# Fitting an antibody to a charged surface on an anti-sigma factor

Charged side chains pay a price for leaving water, so a binder that covers them must supply polar partners while still fitting the hydrophobic groups nearby. This site, on an anti-sigma factor from Actinomycetes, poses that problem: acids, arginines and histidines lie among leucines and a proline. All structures and outcomes here are computed predictions of the interface, not measurements.

Target sequence: MLILLAACGGDDPGTTTTAPGEATQKYPDVIDVTVTEEPGGTYRFDVTISSPYDTPERYADAWRVITPDGEQLGIRELLHDHAAEQPFTRSLGGVEIPDGVSTVVVEGRDLVNGWGGATVEVEVSS

Starting antibody Fv: VH: EVQLLESGGGLVQPGGSLRLSCAASGFTFDEFPMNWVRQAPGKGLEWVSSISVGSDYTYYADSVKGRFTISRDNSKNTLYLQMNSLRAEDTAVYYCAGLSDESLEYVWGQGTTVTVSS VL: DIQMTQSPSSLSASVGDRVTITCRSSQRIGYFLNWYQQKPGKAPKLLIFVTDRLQSGVPSRFRGSGSETDFTLTISGLQPEDSATYYCQQFSPISWTFGGGTKVEIK

Predicted complex (target, then binder):
Amino acid sequence: MLILLAACGGDDPGTTTTAPGEATQKYPDVIDVTVTEEPGGTYRFDVTISSPYDTPERYADAWRVITPDGEQLGIRELLHDHAAEQPFTRSLGGVEIPDGVSTVVVEGRDLVNGWGGATVEVEVSS
Amino acid sequence: EVQLLESGGGLVQPGGSLRLSCAASGFTFDEFPMNWVRQAPGKGLEWVSSISVGSDYTYYADSVKGRFTISRDNSKNTLYLQMNSLRAEDTAVYYCAGLSDESLEYVWGQGTTVTVSS
Amino acid sequence: DIQMTQSPSSLSASVGDRVTITCRSSQRIGYFLNWYQQKPGKAPKLLIFVTDRLQSGVPSRFRGSGSETDFTLTISGLQPEDSATYYCQQFSPISWTFGGGTKVEIK
């Protein structure tokens, strides 16, 4: 059934579902990241997500900042769908970046399919 | 500062109708999905209904489907609940509640009382 | 539909005690669970946001933990003003579900 989330389905009528990329997108894409150093040496991330497939039933439900080795430095929960706001930008402050880490990766999570999609690497100043 | 203020409660007879309003201030209302929650006297909290930002999606508890209609007017920063075919078991304090995804805050109103009795 | 089973339904404890309230979801809900405190005649007050985030102004003796289906609210060092009913709440864009509540009384 799931696969027949027919948005769907096939090829009738002239085929009714013509934007397969969006209908089949499994993960949100991170399309922009801005990093700002905060007083006290933590960092604020402003992250832009493209999840045009969002509905209340399935949506981008988080993004996170990780080291290249996969250590999570911060997570931003997304508390609802953004069907009416695409793409969208949300922020997370207070992120601590360990000494010796010069690059971080931002990736999104889909409520159903988990972590995936396009990521953005960001160089963080020493 | 973020605030929600409900109004429109009152006494109504079974089978009657009532429209609740919830006025929002201090945040960008049209970025928030909104909810109604109720609490009958001496009972727990019961979710009633939700509405998406653009109003394209509405959801209802089974106990109110077909009788209640949630709506919003983003130009007036106001959420509504139209209650028709009211029953005694709809007697409750009704709260509106908003979820601030941008600021990661929840806001609750102070409640408005609906009493359905003969 | 999601069911939230909260336990115990009531408890009685002394000032200074550690109190634990549990909430179990019938389905995996990730971390999308809040905790509320409600005193008689008042609107519910949010204590814990998204499993373990303490709301501003809430004393640090309150702590949330858990994930997916099993969640816990802990009050360490119970105070007289903590006498209230506590509710867990699952949330999503399509619906919210509250637990049945836990009434906490001070001996």
């Amino acid at each position: 059934m799931l696969i027949l989330l027919a948005a769907c389905g096939g090829d009738d009528p002239g085929t009714t579902t013509t934007a397969p990329g969006e209908a089949t997108q499994k993960y949100p894409d991170v399309i922009d990241v801005t990093v700002t150093e905060e007083p006290g040496g933590t960092y604020r991330f402003d992250v832009t997500i493209s999840s045009p497939y969002d509905t209340p039933e399935r949506y981008a439900d988080a993004w996170r900042v990780i080291t290249p080795d996969g250590e999570q430095l911060g997570i931003r929960e997304l508390l609802h769908d953004h069907a009416a706001e695409q793409p969208f930008t949300r922020s997370l402050g207070g992120v601590e970046i360990p000494d010796g880490v010069s690059t971080v990766v931002v990736e999104g999570r889909d409520l159903v399919n988990g972590w995936g999609g396009a990521t953005v690497e960001v160089e963080v100043s020493s | 500062e973020v605030q929600l203020l409900e109004s429109g409660g009152g006494l109504v007879q079974p089978g009657g109708s009532l429209r609740l309003s919830c006025a929002a201030s201090g945040f960008t209302f049209d970025e928030f999905p909104m909810n109604w929650v109720r609490q009958a006297p001496g009972k727990g909290l019961e979710w009633v209904s939700s509405i998406s930002v653009g109003s394209d999606y509405t959801y209802y508890a089974d106990s109110v489907k077909g009788r209640f209609t949630i709506s919003r007017d983003n130009s007036k920063n106001t959420l509504y609940l139209q209650m028709n075919s009211l029953r005694a078991e709809d007697t409750a304090v009704y709260y509106c509640a908003g979820l601030s995804d941008e600021s990661l805050e929840y806001v609750w109103g102070q409640g408005t009382t609906v009493t359905v009795s003969s | 539909d999601i069911q939230m089973t909260q336990s115990p339904s009531s408890l009685s404890a002394s000032v200074g005690d550690r109190v634990t309230i549990t909430c179990r979801s019938s389905q995996r809900i990730g971390y999308f669970l809040n905790w509320y405190q409600q005193k008689p005649g008042k609107a519910p007050k949010l204590l814990i946001f998204v499993t373990d985030r303490l709301q501003s102004g809430v004393p640090s003796r309150f702590r949330g933990s858990g994930s997916e289906t099993d969640f816990t609210l802990t009050i360490s060092g119970l105070q007289p003003e903590d006498s209230a009913t506590y509710y867990c709440q699952q949330f999503s864009p399509i619906s919210w579900t509250f637990g049945g509540g836990t009434k906490v009384e001070i001996k």

Binder residues are marked HC (heavy chain) or LC (light chain), and unmarked residues belong to the target. Numbering runs sequentially along each chain.

## Around H80

The first mutant combines HC P33->V, where the proline rests against H80, with LC Y31->F, where the tyrosine grazes E77. Following these substitutions, the binder is predicted to bind more tightly, and it becomes the best design so far.

The valine keeps the H80 contact, while the phenylalanine has no lasting partner. HC D101 and HC Y106 now reach L79, HC E102 meets R90, and HC V53 leaves A84. The gain may reflect a resettling of CDR-H3, though neither substitution can be credited alone.

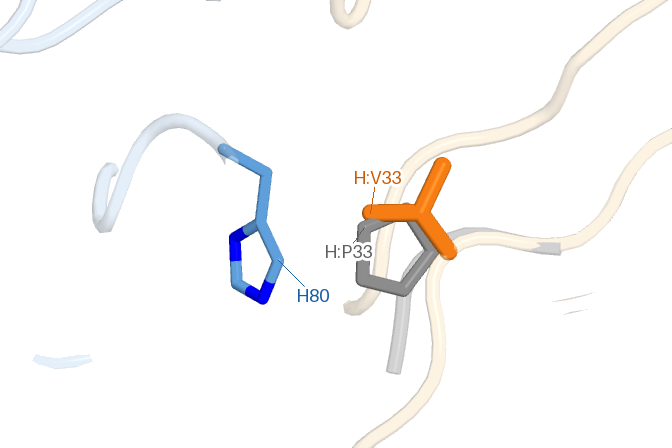
HC P33->V beside H80, with the old side chain gray, the new one orange and target residues blue. Throughout, dashed lines are the polar contacts of just the one model drawn; the description keeps to bonds found in a majority of the models.

Next come HC D101->F, HC L104->Y and LC F32->Q. The aspartate lies along L78, L79 and H80, hydrogen-bonds to both H80 and H82, and pairs with R90, while its backbone bonds to R76. The leucine touches R76 and L79, and the phenylalanine touches D61. What these changes do, basically, is sharply reduce predicted binding.

No reliable complex emerges. A phenyl ring cannot replace the aspartate's charge or side-chain hydrogen bonds, which is one plausible cause.

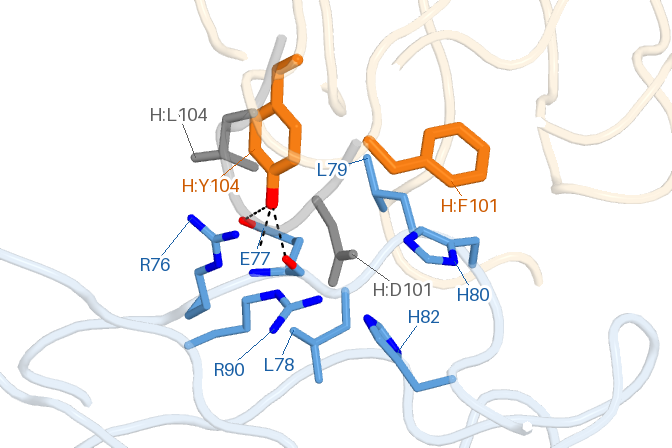
HC D101->F and HC L104->Y near R76, L79, H80, H82 and R90.

## The P56 loop and its neighbours

HC E31->Y replaces a residue that only brushes H80. It comes with LC P93->K and LC I94->V in CDR-L3, where the proline fits against P56, Y59 and H80, and the isoleucine against P56 and E57. Owing to these substitutions, the modelled complex weakens greatly.

Its arrangement is uncertain, but a long, charged lysine probably suits the proline's compact niche poorly.

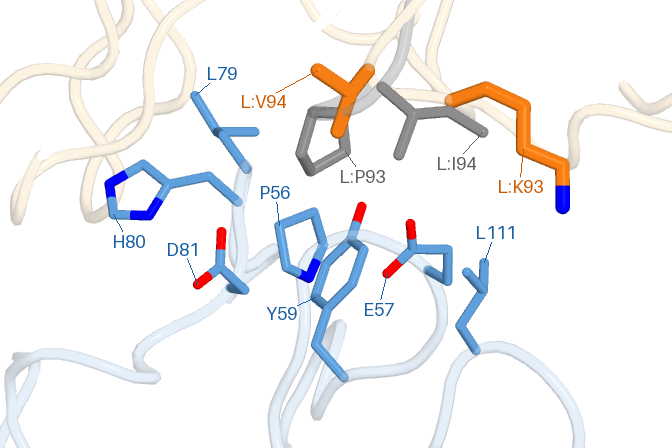
LC P93->K and LC I94->V, overlaid on the earlier pose, near P56, E57, Y59 and H80.

The same CDR-L3 positions now take LC P93->A and LC I94->L, alongside HC Y59->N, whose tyrosine covers P56 and hydrogen-bonds to E57. This mutant is a far weaker predicted hit than the best design so far.

The asparagine loses touch with the target, the alanine only skims P56 and Y59, and the leucine keeps P56 but loses E57. HC Y106 also leaves L79. Although HC E102 gains a salt bridge to R90, that apparently cannot offset the thinner coverage of this loop.

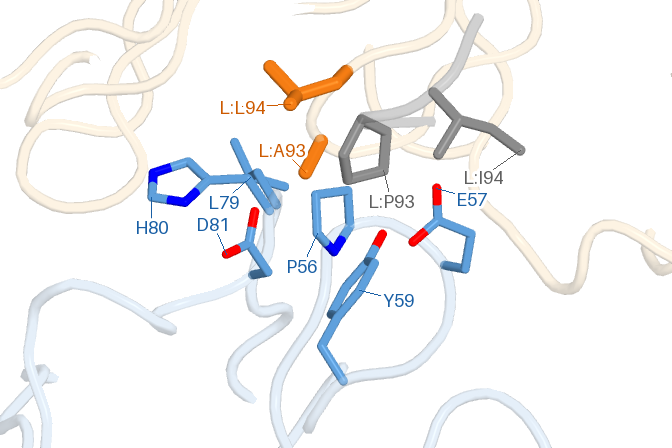
LC P93->A and LC I94->L near P56, E57, Y59 and H80.

HC Y57->W enlarges a ring lying against P56, while HC D101->I removes the aspartate from H80, H82 and R90. LC R53->K replaces an arginine that pairs with E77 and bonds to the backbone of I75. On this prediction, the trio would make binding much weaker.

The antibody cannot be placed with confidence. Losing the aspartate's polar network is again a likely contributor.

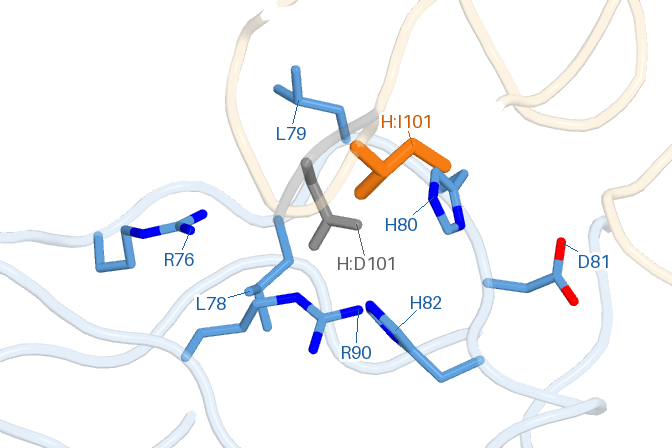
HC D101->I, overlaid on the earlier pose, near R76, L79, H80, H82 and R90.

HC Y57->S takes the ring away from P56. With it come LC S95->P and LC W96->S, at positions without regular target contact. Following these substitutions, the binder is expected to bind far less tightly.

No dependable binding mode appears. Serine offers P56 little surface, and the other changes may distort CDR-L3 even without touching the target.

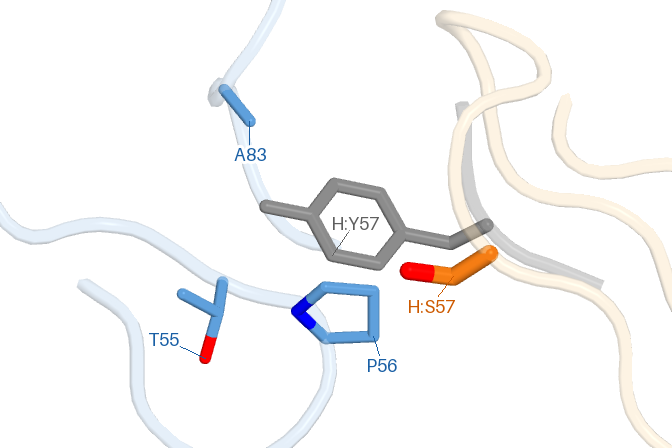
HC Y57->S, overlaid on the earlier pose, near T55, P56 and A83.

## From L79 to H82

HC D101->G deletes the side chain that bonds to the histidines, and LC F91->M replaces a ring resting on L79. What the pair does, basically, is cut predicted binding severely.

The docking is unresolved. Glycine adds no bulk, so crowding alone is unlikely to explain the results at HC 101. Missing polar bonds fit better, although methionine may also cradle L79 less firmly.

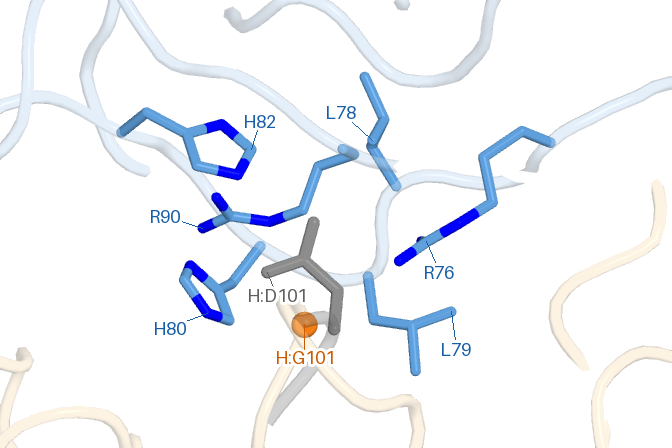
HC D101->G, overlaid on the earlier pose, near R76, L79, H80, H82 and R90.

HC V33->L lengthens the side chain against H80, and HC D101->V puts a similarly sized hydrocarbon in the aspartate's polar niche. Owing to these changes, the predicted complex weakens drastically.

Again no trustworthy pose forms. Large, branched and minimal replacements at HC 101 all accompany heavy losses, pointing to a need for the carboxylate, though none is tested alone.

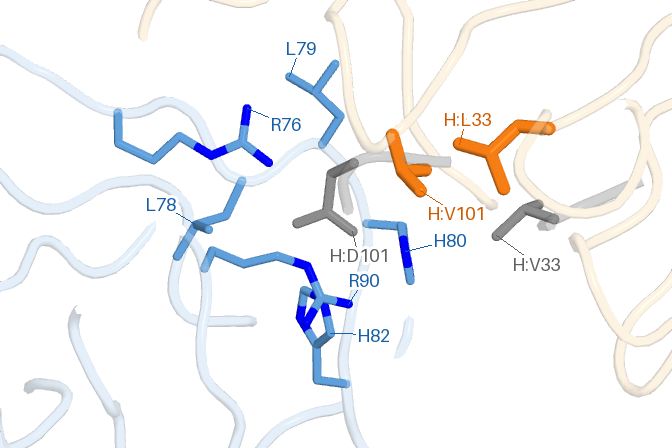
HC D101->V and HC V33->L near L79, H80, H82 and R90.

## D61, E77 and the CDR-H3 loop

This mutant joins HC E102->L, beside R90, with LC F32->Y, against D61, and LC R53->K, at the salt bridge to E77. It is a stronger predicted hit and becomes the best design so far.

The tyrosine stays against D61 and adds hydrogen bonds to its side chain and backbone, and to R109. The leucine still touches R90, and the lysine keeps the E77 salt bridge while losing the I75 bond. A hydroxyl plausibly suits this polar edge, but the credit is shared. The lysine's presence here also suggests it was not the main problem in its earlier combination.

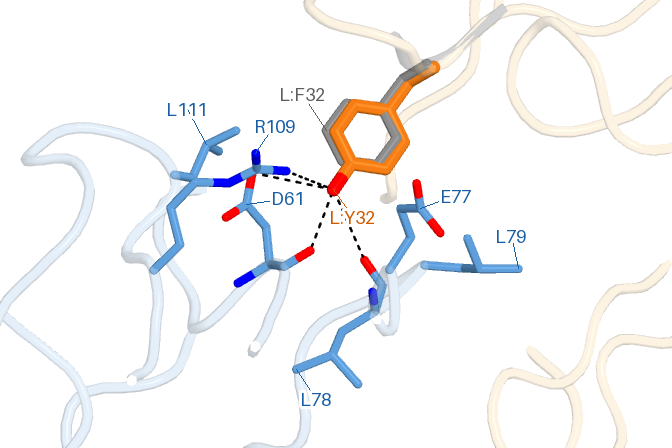
LC F32->Y near D61, E77, L79 and R109.

HC S103->D, HC E105->R and LC T51->V all alter residues with no persistent target contact. On this prediction, they would leave binding about the same, and they are not carried forward.

The new side chains also stay clear of the target. LC F31 gains E77, LC Y32 trades its D61 hydrogen bonds for a bond to Y59 and contact with L79, and HC Y106 leaves L79. These shifts may roughly cancel.

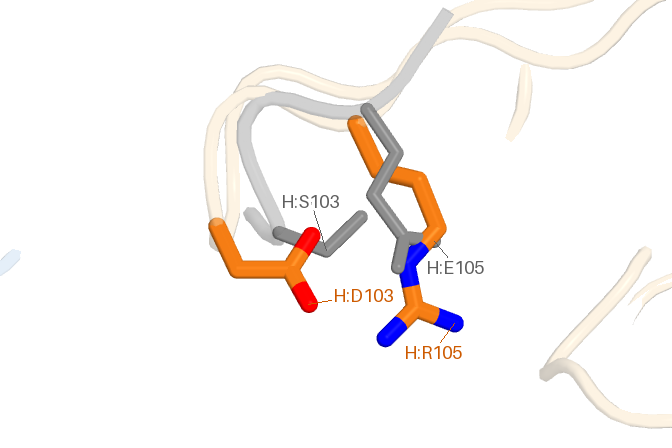
HC S103->D and HC E105->R, with no target residue close enough to draw.

## The P56 and L79 surfaces

HC Y59->G removes the ring that meets P56 and bonds to E57, while HC L104->E puts a charge where leucine touches R76 and L79. Following these substitutions, the binder is predicted to bind much less tightly.

The glutamate forms a salt bridge with R76, but both it and HC Y106 lose L79, and the glycine engages nothing. A new ion pair seems poor compensation for the lost packing and E57 bond.

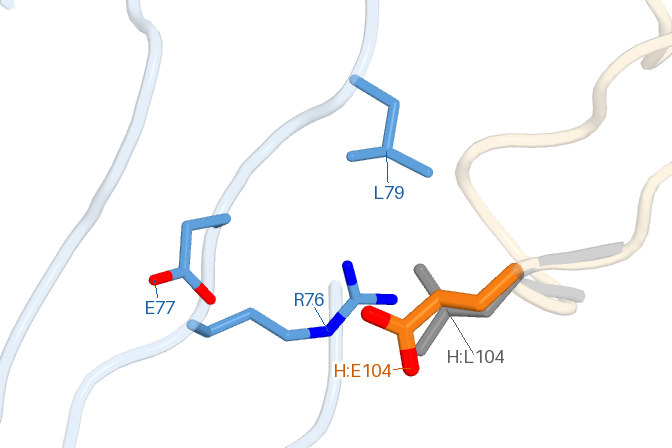
HC L104->E near R76, E77 and L79.

HC V53->Y changes a residue at the fringe of H80, HC Y57->F removes a hydroxyl from the ring on P56, and LC P93->Y replaces the proline among P56, Y59 and H80. What this set does, basically, is greatly reduce expected binding.

The pose is too uncertain to read. With lysine, alanine and tyrosine all appearing in much weaker mutants, LC 93 may need proline's particular shape and rigidity.

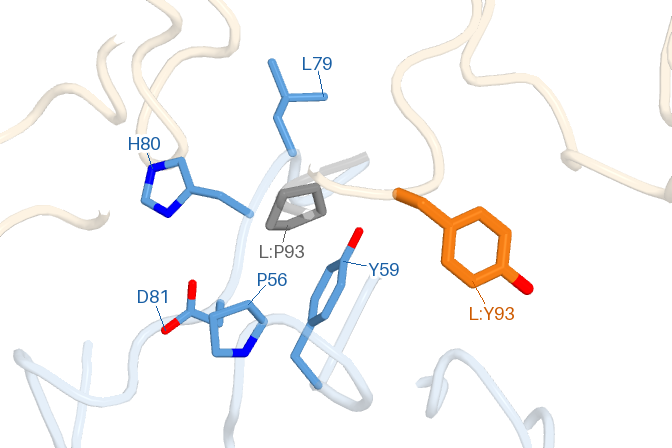
LC P93->Y, overlaid on the earlier pose, near P56, Y59, L79 and H80.

HC V53->S revisits the fringe of H80, and HC Y59->K swaps the tyrosine at P56 and E57 for a cation. Owing to this pair, the modelled complex weakens considerably.

No convincing arrangement results. Lysine could in principle pair with E57, but like asparagine and glycine it lacks a flat ring for P56, a possible common cause.

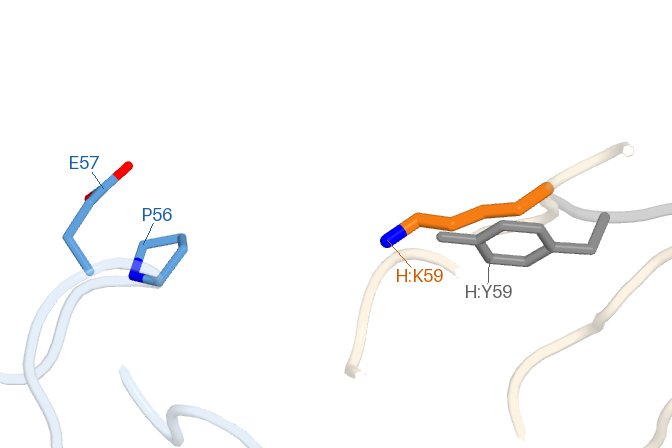
HC Y59->K near P56 and E57.

HC Y106->F removes the hydroxyl from a ring touching L79. It accompanies HC E105->R and LC T51->V, both at positions away from the target. This mutant is a stronger predicted hit than the best design so far and replaces it.

The phenylalanine holds L79, while the arginine and valine remain out of contact. LC F31 gains E77, and LC Y32 gains L79 while losing its bond to the D61 side chain. The earlier mutant sharing the arginine and valine lost the HC 106 contact and showed no gain. Phenylalanine may therefore suit L79 better, although that mutant also carried HC S103->D.

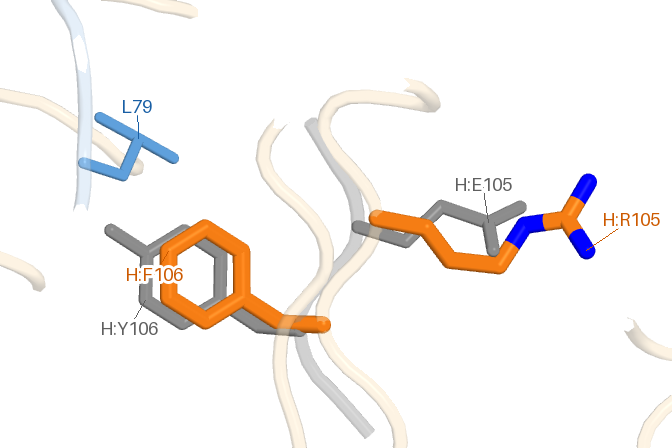
HC Y106->F and HC E105->R, with L79 drawn.

## The whole interface

The best design overall carries HC P33->V, E102->L, E105->R and Y106->F, with LC Y31->F, F32->Y, T51->V and R53->K. Its interface is confidently modelled, and its predicted binding is far stronger than at the start.

Final sequence: VH: EVQLLESGGGLVQPGGSLRLSCAASGFTFDEFVMNWVRQAPGKGLEWVSSISVGSDYTYYADSVKGRFTISRDNSKNTLYLQMNSLRAEDTAVYYCAGLSDLSLRFVWGQGTTVTVSS VL: DIQMTQSPSSLSASVGDRVTITCRSSQRIGFYLNWYQQKPGKAPKLLIFVVDKLQSGVPSRFRGSGSETDFTLTISGLQPEDSATYYCQQFSPISWTFGGGTKVEIK

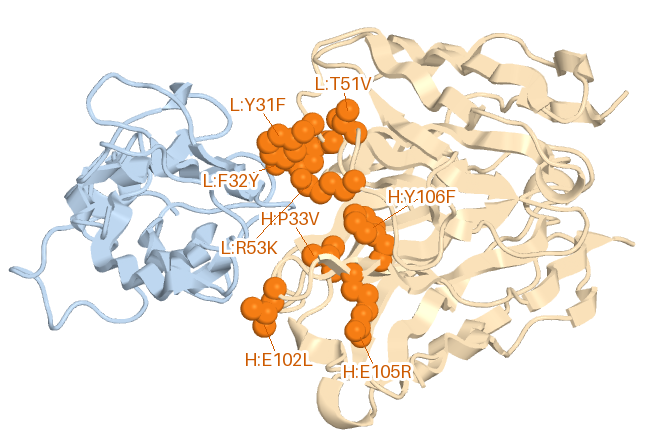
The final complex, with the target pale blue, the binder pale orange and the changed side chains as orange spheres.

The predictions favor an aspartate at HC 101, bonding to R76, H82 and the L79 backbone, within a hydrophobic collar that covers L79: HC L99, HC L104, HC F106 and LC F91. The P56–E57 loop favors tyrosines at HC 57 and HC 59, with LC P93 and LC I94 fitted closely beside it. At the edges, the preferred design places a compact HC V33 against H80, a leucine at HC 102 against R90, a cation at LC 53 for E77, and a tyrosine at LC 32 that bonds to the target's Y59 and L78 backbone.

Since substitutions are tested in groups, these preferences are inferences. They argue against removing the HC 101 carboxylate, replacing the LC 93 proline, stripping rings from P56, or trading coverage of L79 for an extra salt bridge.